Biochemist: The target is an HTH ArsR-type domain-containing protein from Gammaproteobacteria, and the binder is a nanobody, each numbered sequentially along the chain shown.

Target: MLSPLTFFKCLAEDTRLKSLLLISLHKELCVCDLQSALQLSQPKVSRHLADLRKCNLLSDERRGKWVYYRLHPELPAWAQEIIATAARHNSEFLAGCQQQLTACSSCES

Starting nanobody: QLQLVESGGGLVQAGGSMRLSCAASRNLDFFIMGWHRQAPGKQRELVAKILGEYPDYADSVKGRFTISRDNTKNTVYLQMNSLKVEDTAVYYCAAIGRSDRRLYWGQGTQVTVSS

Here is the predicted structure of the unmutated complex.
């Protein structure tokens, strides 16, 4: 069972919070999308995503050579509501990431 | 599969405006939508792209062109203002699938800017 303390502790880091909110807004993102949005290396992004999985905030799915991340399907309603509210009301916090996500061409296959 | 059909091209005088439309056969939520152009004898170049509400533009068109999308109509637009003769090209709608990373192209629409 996801406690509020675990939830907020896991998100008390800039990269993890941005990653979670971006995934929430875009329904799913791959590692390369997050590299572009956050302007971080693949190992650093992968480490943060692993931390979010350990907190049960994300799940992943392999599609060919790509791994995609989504909000964990068993997230309780209160957690989903907090994530959605934070993303909706803090567009300026994410604007640079969103712009970078668009500006990069796409992940090369 | 995704099909893209451009419309709205034609002849326009320099300094004028024109709006291109790109109708998609599917919902746009999972695509990065964009416009490219190819002038005679030149390579195809990116003009603009959009993901969600966040556009990005080639330097040569910043401030003159605006990309937008209407998800209820599955349509992407390119509003072109202050047109120059150098903007003469075939304009192609493009989409990159976010899940499959495939690139889809329309057949193009001619834009001719006369002096």
């Amino acid at each position: 069972m996801l406690s509020p303390l675990t939830f907020f502790k896991c998100l008390a880091e800039d990269t993890r919070l941005k990653s979670l909110l971006l995934i929430s807004l875009h329904k799913e993102l791959c590692v390369c999308d997050l590299q572009s949005a956050l302007q971080l290396s693949q190992p650093k992004v992968s480490r943060h995503l692993a931390d979010l999985r350990k907190c049960n905030l994300l799940s992943d799915e392999r599609r060919g050579k790509w791994v995609y991340y989504r909000l964990h399907p068993e997230l309780p309603a209160w957690a989903q509501e907090i994530i959605a509210t934070a993303a909706r009301h803090n567009s300026e916090f994410l604007a640079g990431c969103q712009q970078q996500l668009t500006a990069c061409s796409s992940c090369e296959s | 599969q995704l099909q893209l059909v451009e419309s709205g091209g034609g002849l326009v005088q320099a300094g004028g405006s024109m709006r291109l439309s790109c109708a998609a056969s599917r919902n746009l939520d999972f695509f990065i939508m964009g416009w490219h152009r190819q002038a005679p004898g030149k390579q195809r170049e990116l003009v603009a792209k959009i993901l969600g509400e966040y556009p990005d533009y080639a330097d040569s068109v910043k401030g003159r062109f605006t990309i937008s999308r209407d998800n209820t109509k599955n349509t992407v637009y390119l509003q072109m203002n202050s047109l120059k003769v150098e903007d003469t090209a075939v304009y192609y709608c493009a989409a990159i699938g976010r899940s499959d990373r495939r690139l889809y192209w329309g057949q193009g629409t001619q834009v001719t800017v006369s002096s």

How does the starting design sit?

Structural biologist: All structures and binding effects here come from computed models of the complex, not from measurements. The binder's CDR2 lies along target residues A95 to A103 and reaches H26. Its CDR3 meets target E28, D33 and the strand residues R63, W66 and Y68, plus S106 and C107 near the C-terminus.

Biochemist: What happens with the binder replacements D56L and S99P together?

Structural biologist: Binder D56 rests against target A103, and binder S99 hydrogen-bonds to target E28 and R63. The design is expected to bind about equally well, so the start is kept. The nanobody sits differently, its L56 grazing target Q98 and T102 and its P99 lying against target W66. The new packing may offset the lost hydrogen bonds.

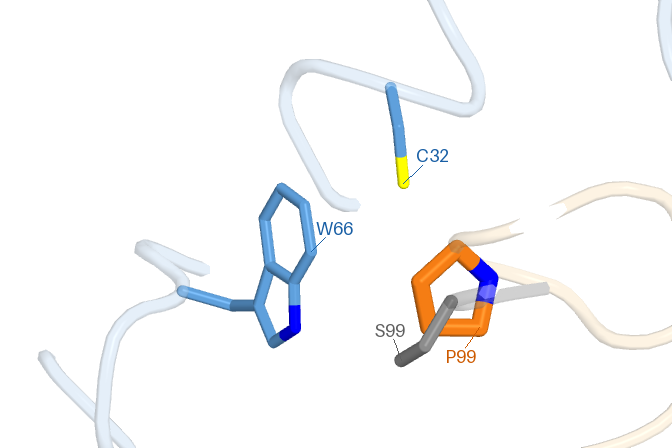
S99P near target C32 and W66, with the old binder laid onto the new pose, the old side chain gray, the new one orange and target residues blue. In every panel, a dashed line is a polar contact in that particular model; the text goes by what most predictions agree on, which may be fewer bonds.

Biochemist: And R101L, in CDR3?

Structural biologist: The arginine forms a salt bridge with target D33, hydrogen-bonds to Y68 and contacts W66 and C107. With leucine, a much weaker binder is expected, and no reliable placement emerges. Leucine probably lacks the reach and polar groups this site favors.

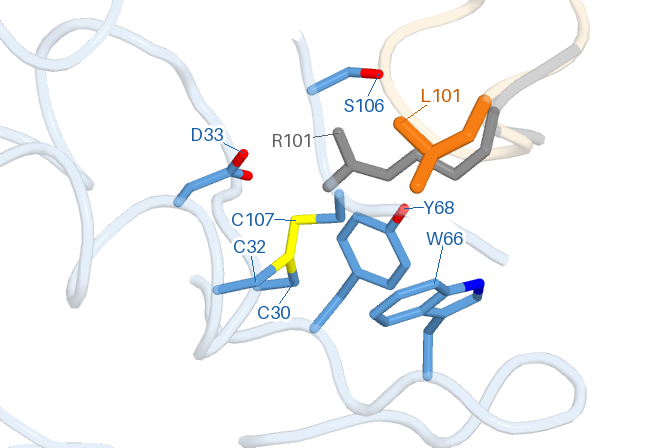
R101L laid onto the earlier pose, near target D33, W66, Y68 and C107.

Biochemist: What about L103W in the same loop?

Structural biologist: Binder L103 has no consistent contact with the target. This design is expected to be a stronger binder and becomes the best design so far. Tryptophan just brushes target E108, so its extra reach may help, though so light a contact explains little.

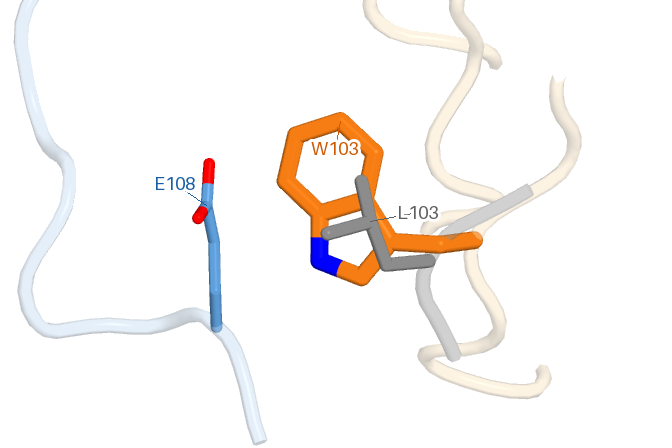
L103W beside target E108.

Biochemist: From there, what do Y54F and W103Y do?

Structural biologist: Binder Y54 lies against target A95, Q98 and Q99, its backbone hydrogen-bonded to T102, while binder W103 brushes target E108. The pair is expected to give a weaker binder. Phenylalanine keeps those contacts except target Q99, and binder Y103 finds no lasting partner. Either replacement could be responsible.

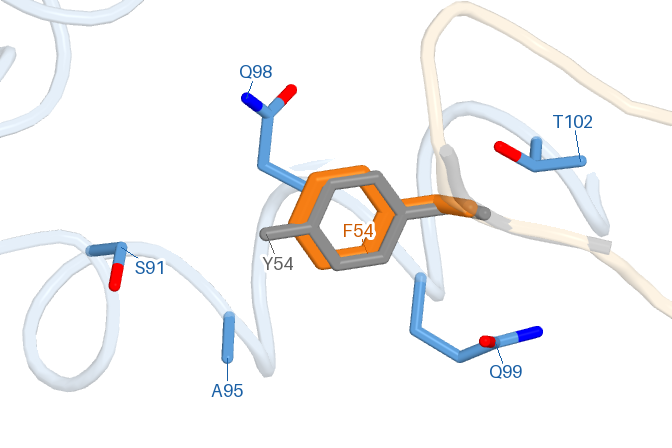
Y54F near target A95, Q98, Q99 and T102.

Biochemist: And Y54H alone?

Structural biologist: It replaces the same tyrosine on the target's A95 to T102 helix. A weaker binder is expected than the best design so far, and its position on the target is uncertain. The smaller, more polar ring may cover the helix less well.

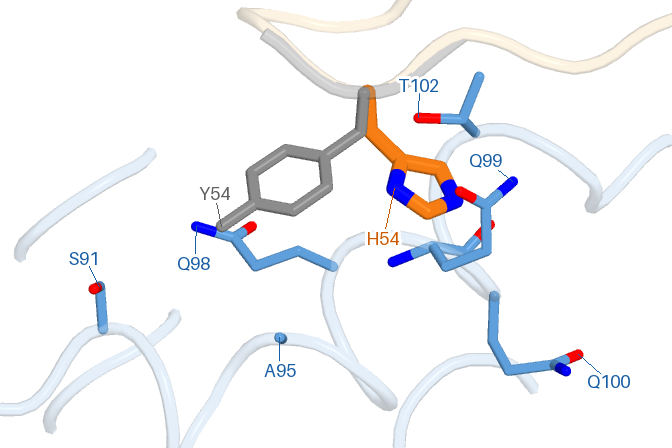
Y54H laid onto the earlier pose, near target A95, Q98, Q99 and T102.

Biochemist: How about D56A with S99P?

Structural biologist: Here binder D56 touches target A103, and binder S99 hydrogen-bonds to target E28. The design is expected to be a far weaker binder, with no dependable pose. Proline removes a hydroxyl and restricts the backbone, but it also appears in the neutral pairing with D56L, so it cannot simply take the blame.

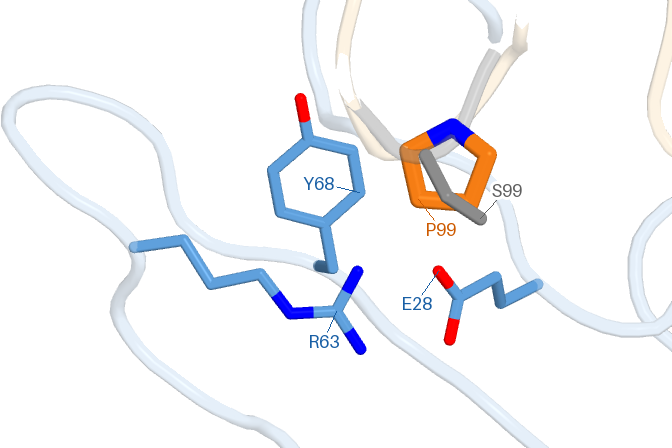
S99P with target E28, R63 and Y68.

Biochemist: And D56V with I96F?

Structural biologist: Binder D56 again touches target A103, while binder I96 has no stable contact in this design. The result is expected to be a stronger binder, and both replacements carry forward alongside L103W. Valine sits against target T102 and A103, and phenylalanine against target C107 and E108. Target E108 also gains a salt bridge with binder K49 and, through its backbone, a hydrogen bond with binder W103. Added nonpolar packing may settle the target's tail, though neither replacement can be credited separately.

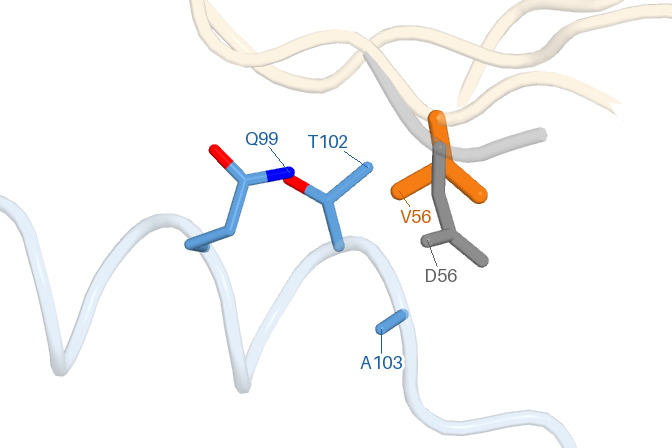
D56V beside target Q99, T102 and A103.

Biochemist: What comes of I32F, in CDR1, together with R98Q?

Structural biologist: Binder I32 grazes target E108, and the backbone of binder R98 hydrogen-bonds to target Y68. A much weaker binder is expected. The pose shifts, with phenylalanine skimming target H26, L29 and D33, while glutamine keeps the Y68 bond and adds one to the target's E28 backbone. Binder K49 and V56 pick up target Q99, but the lysine loses its hydrogen bond to target T102, its packing on A103 and its E108 salt bridge. Those losses may explain the drop, whichever replacement causes them.

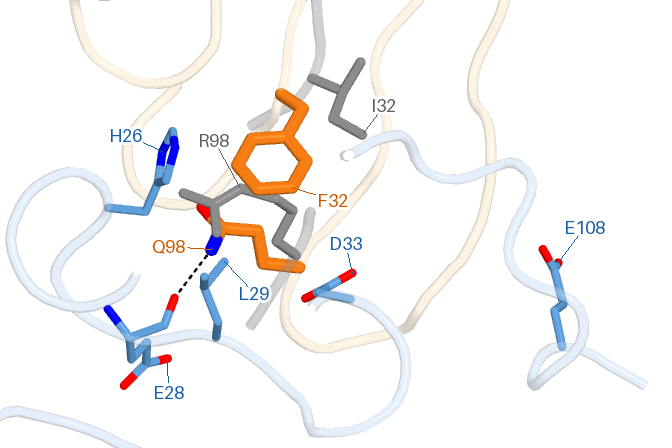
R98Q and I32F among target H26, E28, L29, D33 and E108.

Biochemist: What about L51K in CDR2?

Structural biologist: The leucine nestles against target H26, L101 and T102. Lysine is expected to make a far weaker binder, and the complex has no trustworthy arrangement. Burying a charge in this partly nonpolar patch is probably costly.

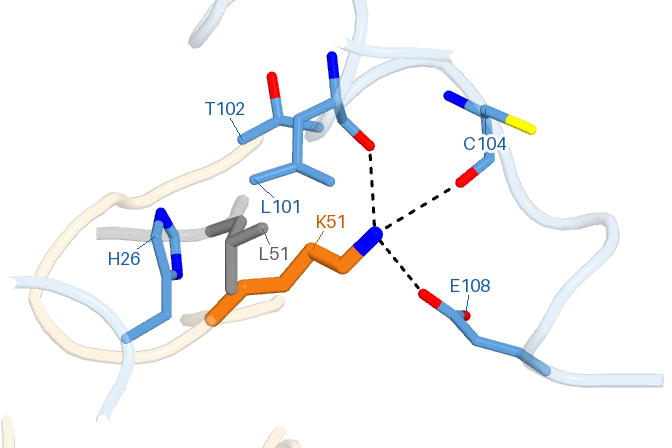
L51K near target H26, L101 and T102.

Biochemist: And I32L?

Structural biologist: The isoleucine only just reaches target E108. With leucine, the nanobody is expected to be a stronger binder, making this the best design so far. Binder L32 now packs against that glutamate, perhaps because branching farther from the backbone puts its bulk closer to the target.

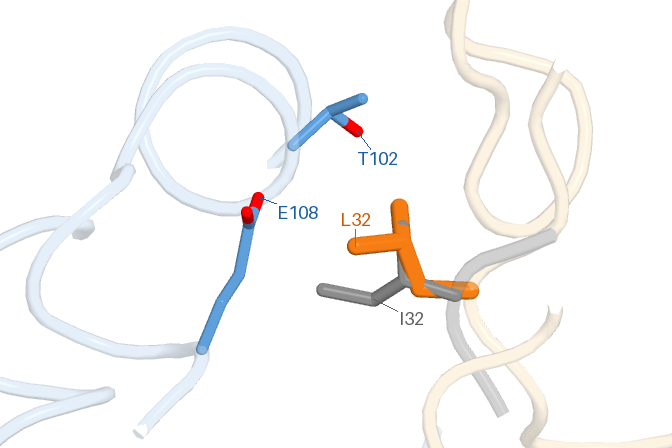
I32L beside target T102 and E108.

Biochemist: What does L32N do at that position?

Structural biologist: It removes the leucine resting on target E108, and the design is expected to be a much weaker binder. Asparagine hydrogen-bonds to the glutamate instead. Binder F30 moves from target H26 to E28, and hydrogen bonds from binder K49 to target A103 and binder S99 to target R63 disappear. A well-fitting nonpolar shape seems to matter more here than a polar bond.

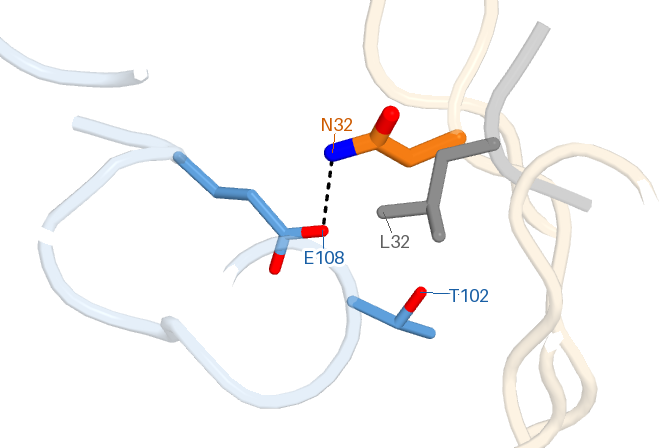
L32N beside target T102 and E108.

Biochemist: How does R101T fare?

Structural biologist: The arginine now lies on target W66 and hydrogen-bonds to Y68 and the C107 backbone. A far weaker binder is expected. Threonine scarcely reaches target Y68, binder R98 rearranges its contacts, and the links from binder K49 to target E108 and binder S99 to target E28 are lost. Like leucine, threonine is probably too short to span the target's strand and tail.

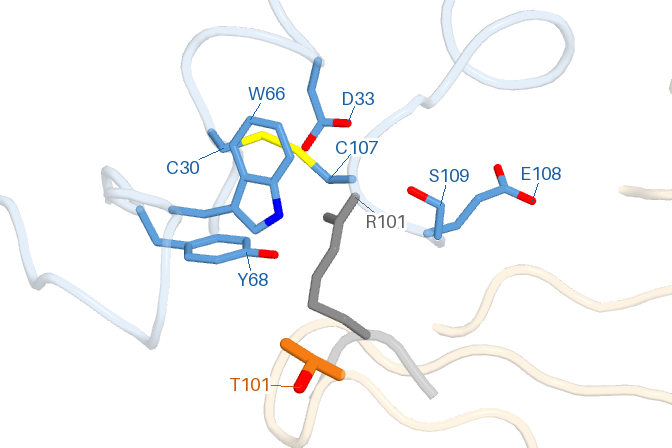
R101T near target D33, W66, Y68 and C107.

Biochemist: And K49M?

Structural biologist: The lysine lies against target T102 and A103, hydrogen-bonds to both backbones and pairs with E108. The methionine design is expected to be a much weaker binder. Its side chain only grazes target T102 and S105, and binder L32 and F96 both lose target E108. Methionine has similar length but no charged amino group, which likely holds the target's tail in place.

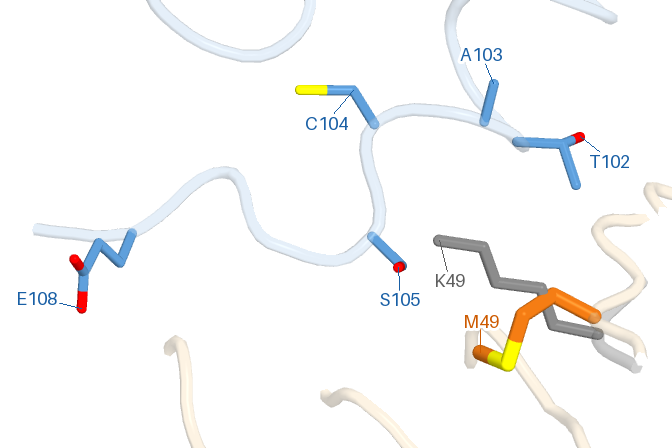
K49M with target T102, A103, S105 and E108.

Biochemist: What about P55H?

Structural biologist: The proline's backbone hydrogen-bonds to target Q99. With histidine, a far weaker binder is expected. That bond survives, but binder Y54 trades its backbone bond to target T102 for packing, and binder K49 stops packing there. Proline may hold CDR2 in shape, although these small contact changes do not explain so large a drop.

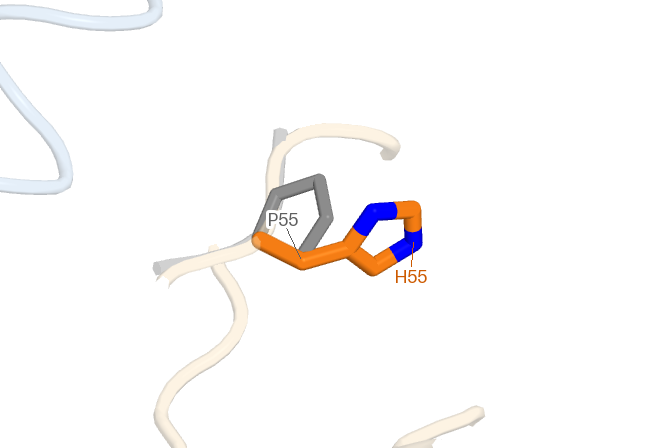
P55H, with no target residue close enough to be drawn.

Biochemist: And I50T with S99T?

Structural biologist: Binder I50 lightly touches target T102, while binder S99 hydrogen-bonds to target E28 and, through its backbone, R63. Together the replacements are expected to make a much weaker binder. Binder T50 keeps the light touch, and T99 keeps the backbone bond but merely rests against target E28. The lost hydrogen bond may matter, as may altered packing within the nanobody, but the two cannot be separated.

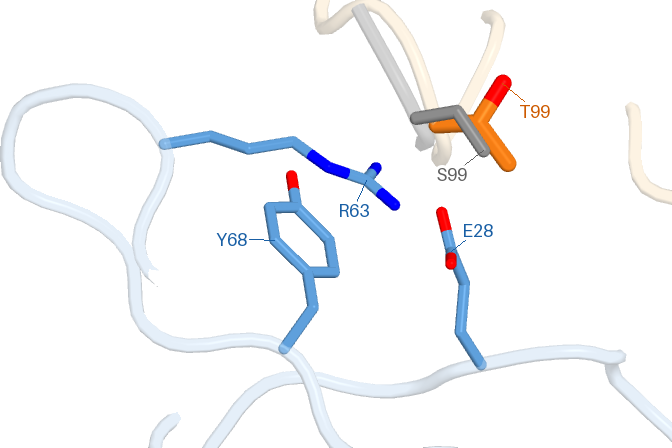
S99T near target E28, R63 and Y68.

Biochemist: What happens with W103L, which restores the starting residue?

Structural biologist: The tryptophan now lies against target E108 and hydrogen-bonds to its backbone. The reversal is expected to give a weaker binder. Leucine makes no persistent contact, although binder F96 gains one with target C107. The indole's reach and hydrogen-bond donor probably both help.

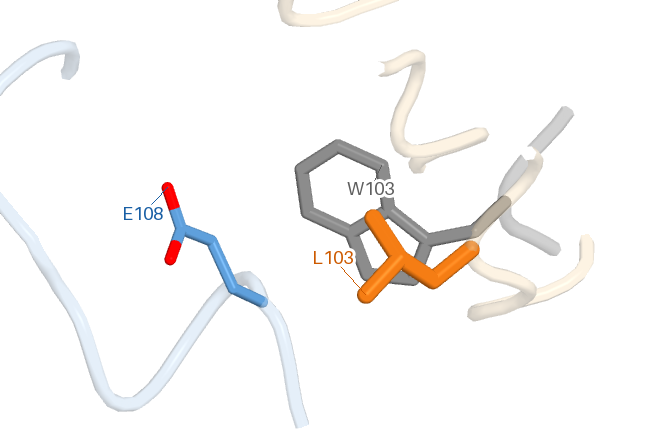
W103L beside target E108.

Biochemist: And Y54N?

Structural biologist: The tyrosine covers target A95 and Q98, its backbone bonded to T102. This design is expected to be a weaker binder. Asparagine keeps target Q98 and T102 but loses A95, and binder S99 loses its backbone bond to target R63. As with histidine, a smaller polar side chain seems to cover the helix less well.

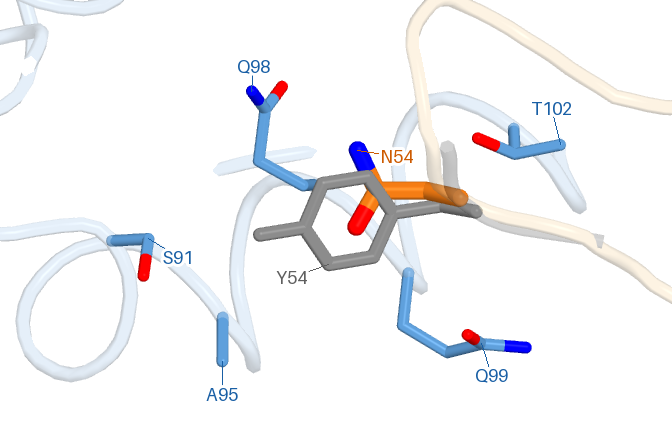
Y54N near target A95, Q98, Q99 and T102.

Biochemist: Which design is best overall?

Structural biologist: The one carrying I32L, D56V, I96F and L103W. It is expected to be a much stronger binder than the start, and its interface is predicted with confidence.

Its sequence: QLQLVESGGGLVQAGGSMRLSCAASRNLDFFLMGWHRQAPGKQRELVAKILGEYPVYADSVKGRFTISRDNTKNTVYLQMNSLKVEDTAVYYCAAFGRSDRRWYWGQGTQVTVSS

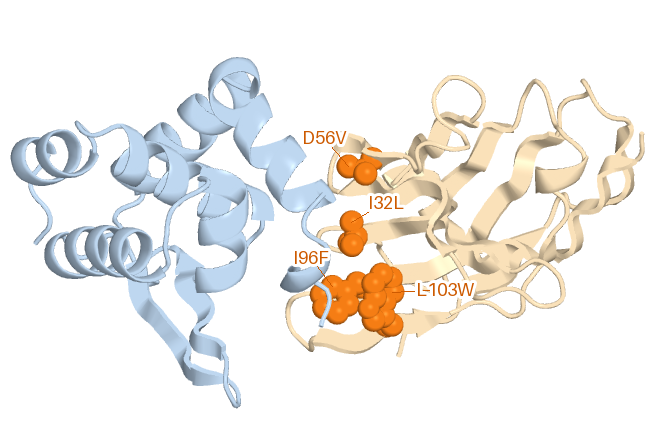
The whole final complex, with the target pale blue, the binder pale orange and side chains that differ from the start as orange spheres.

Biochemist: So what does this target want from a binder?

Structural biologist: The predictions favor surrounding target E108 with a positive charge from binder K49, a fitted aliphatic side chain at binder position 32 and tryptophan at 103. Binder V56 and F96, supported only as a pair, add nonpolar packing along the target's C-terminal stretch.

Against the target's A95 to A103 helix, they favor the binder's nonpolar L51, large aromatic Y54 and rigid P55. In CDR3, they favor a long R101 linking target W66 and Y68 to C107. Binder S99 bonds to target E28 and binder R98 pairs with target D33, though neither is changed alone.

On the binder, they argue against removing the charge at 49, adding one at 51, shortening 101, replacing proline 55 with histidine, or putting small polar side chains at 32 or 54.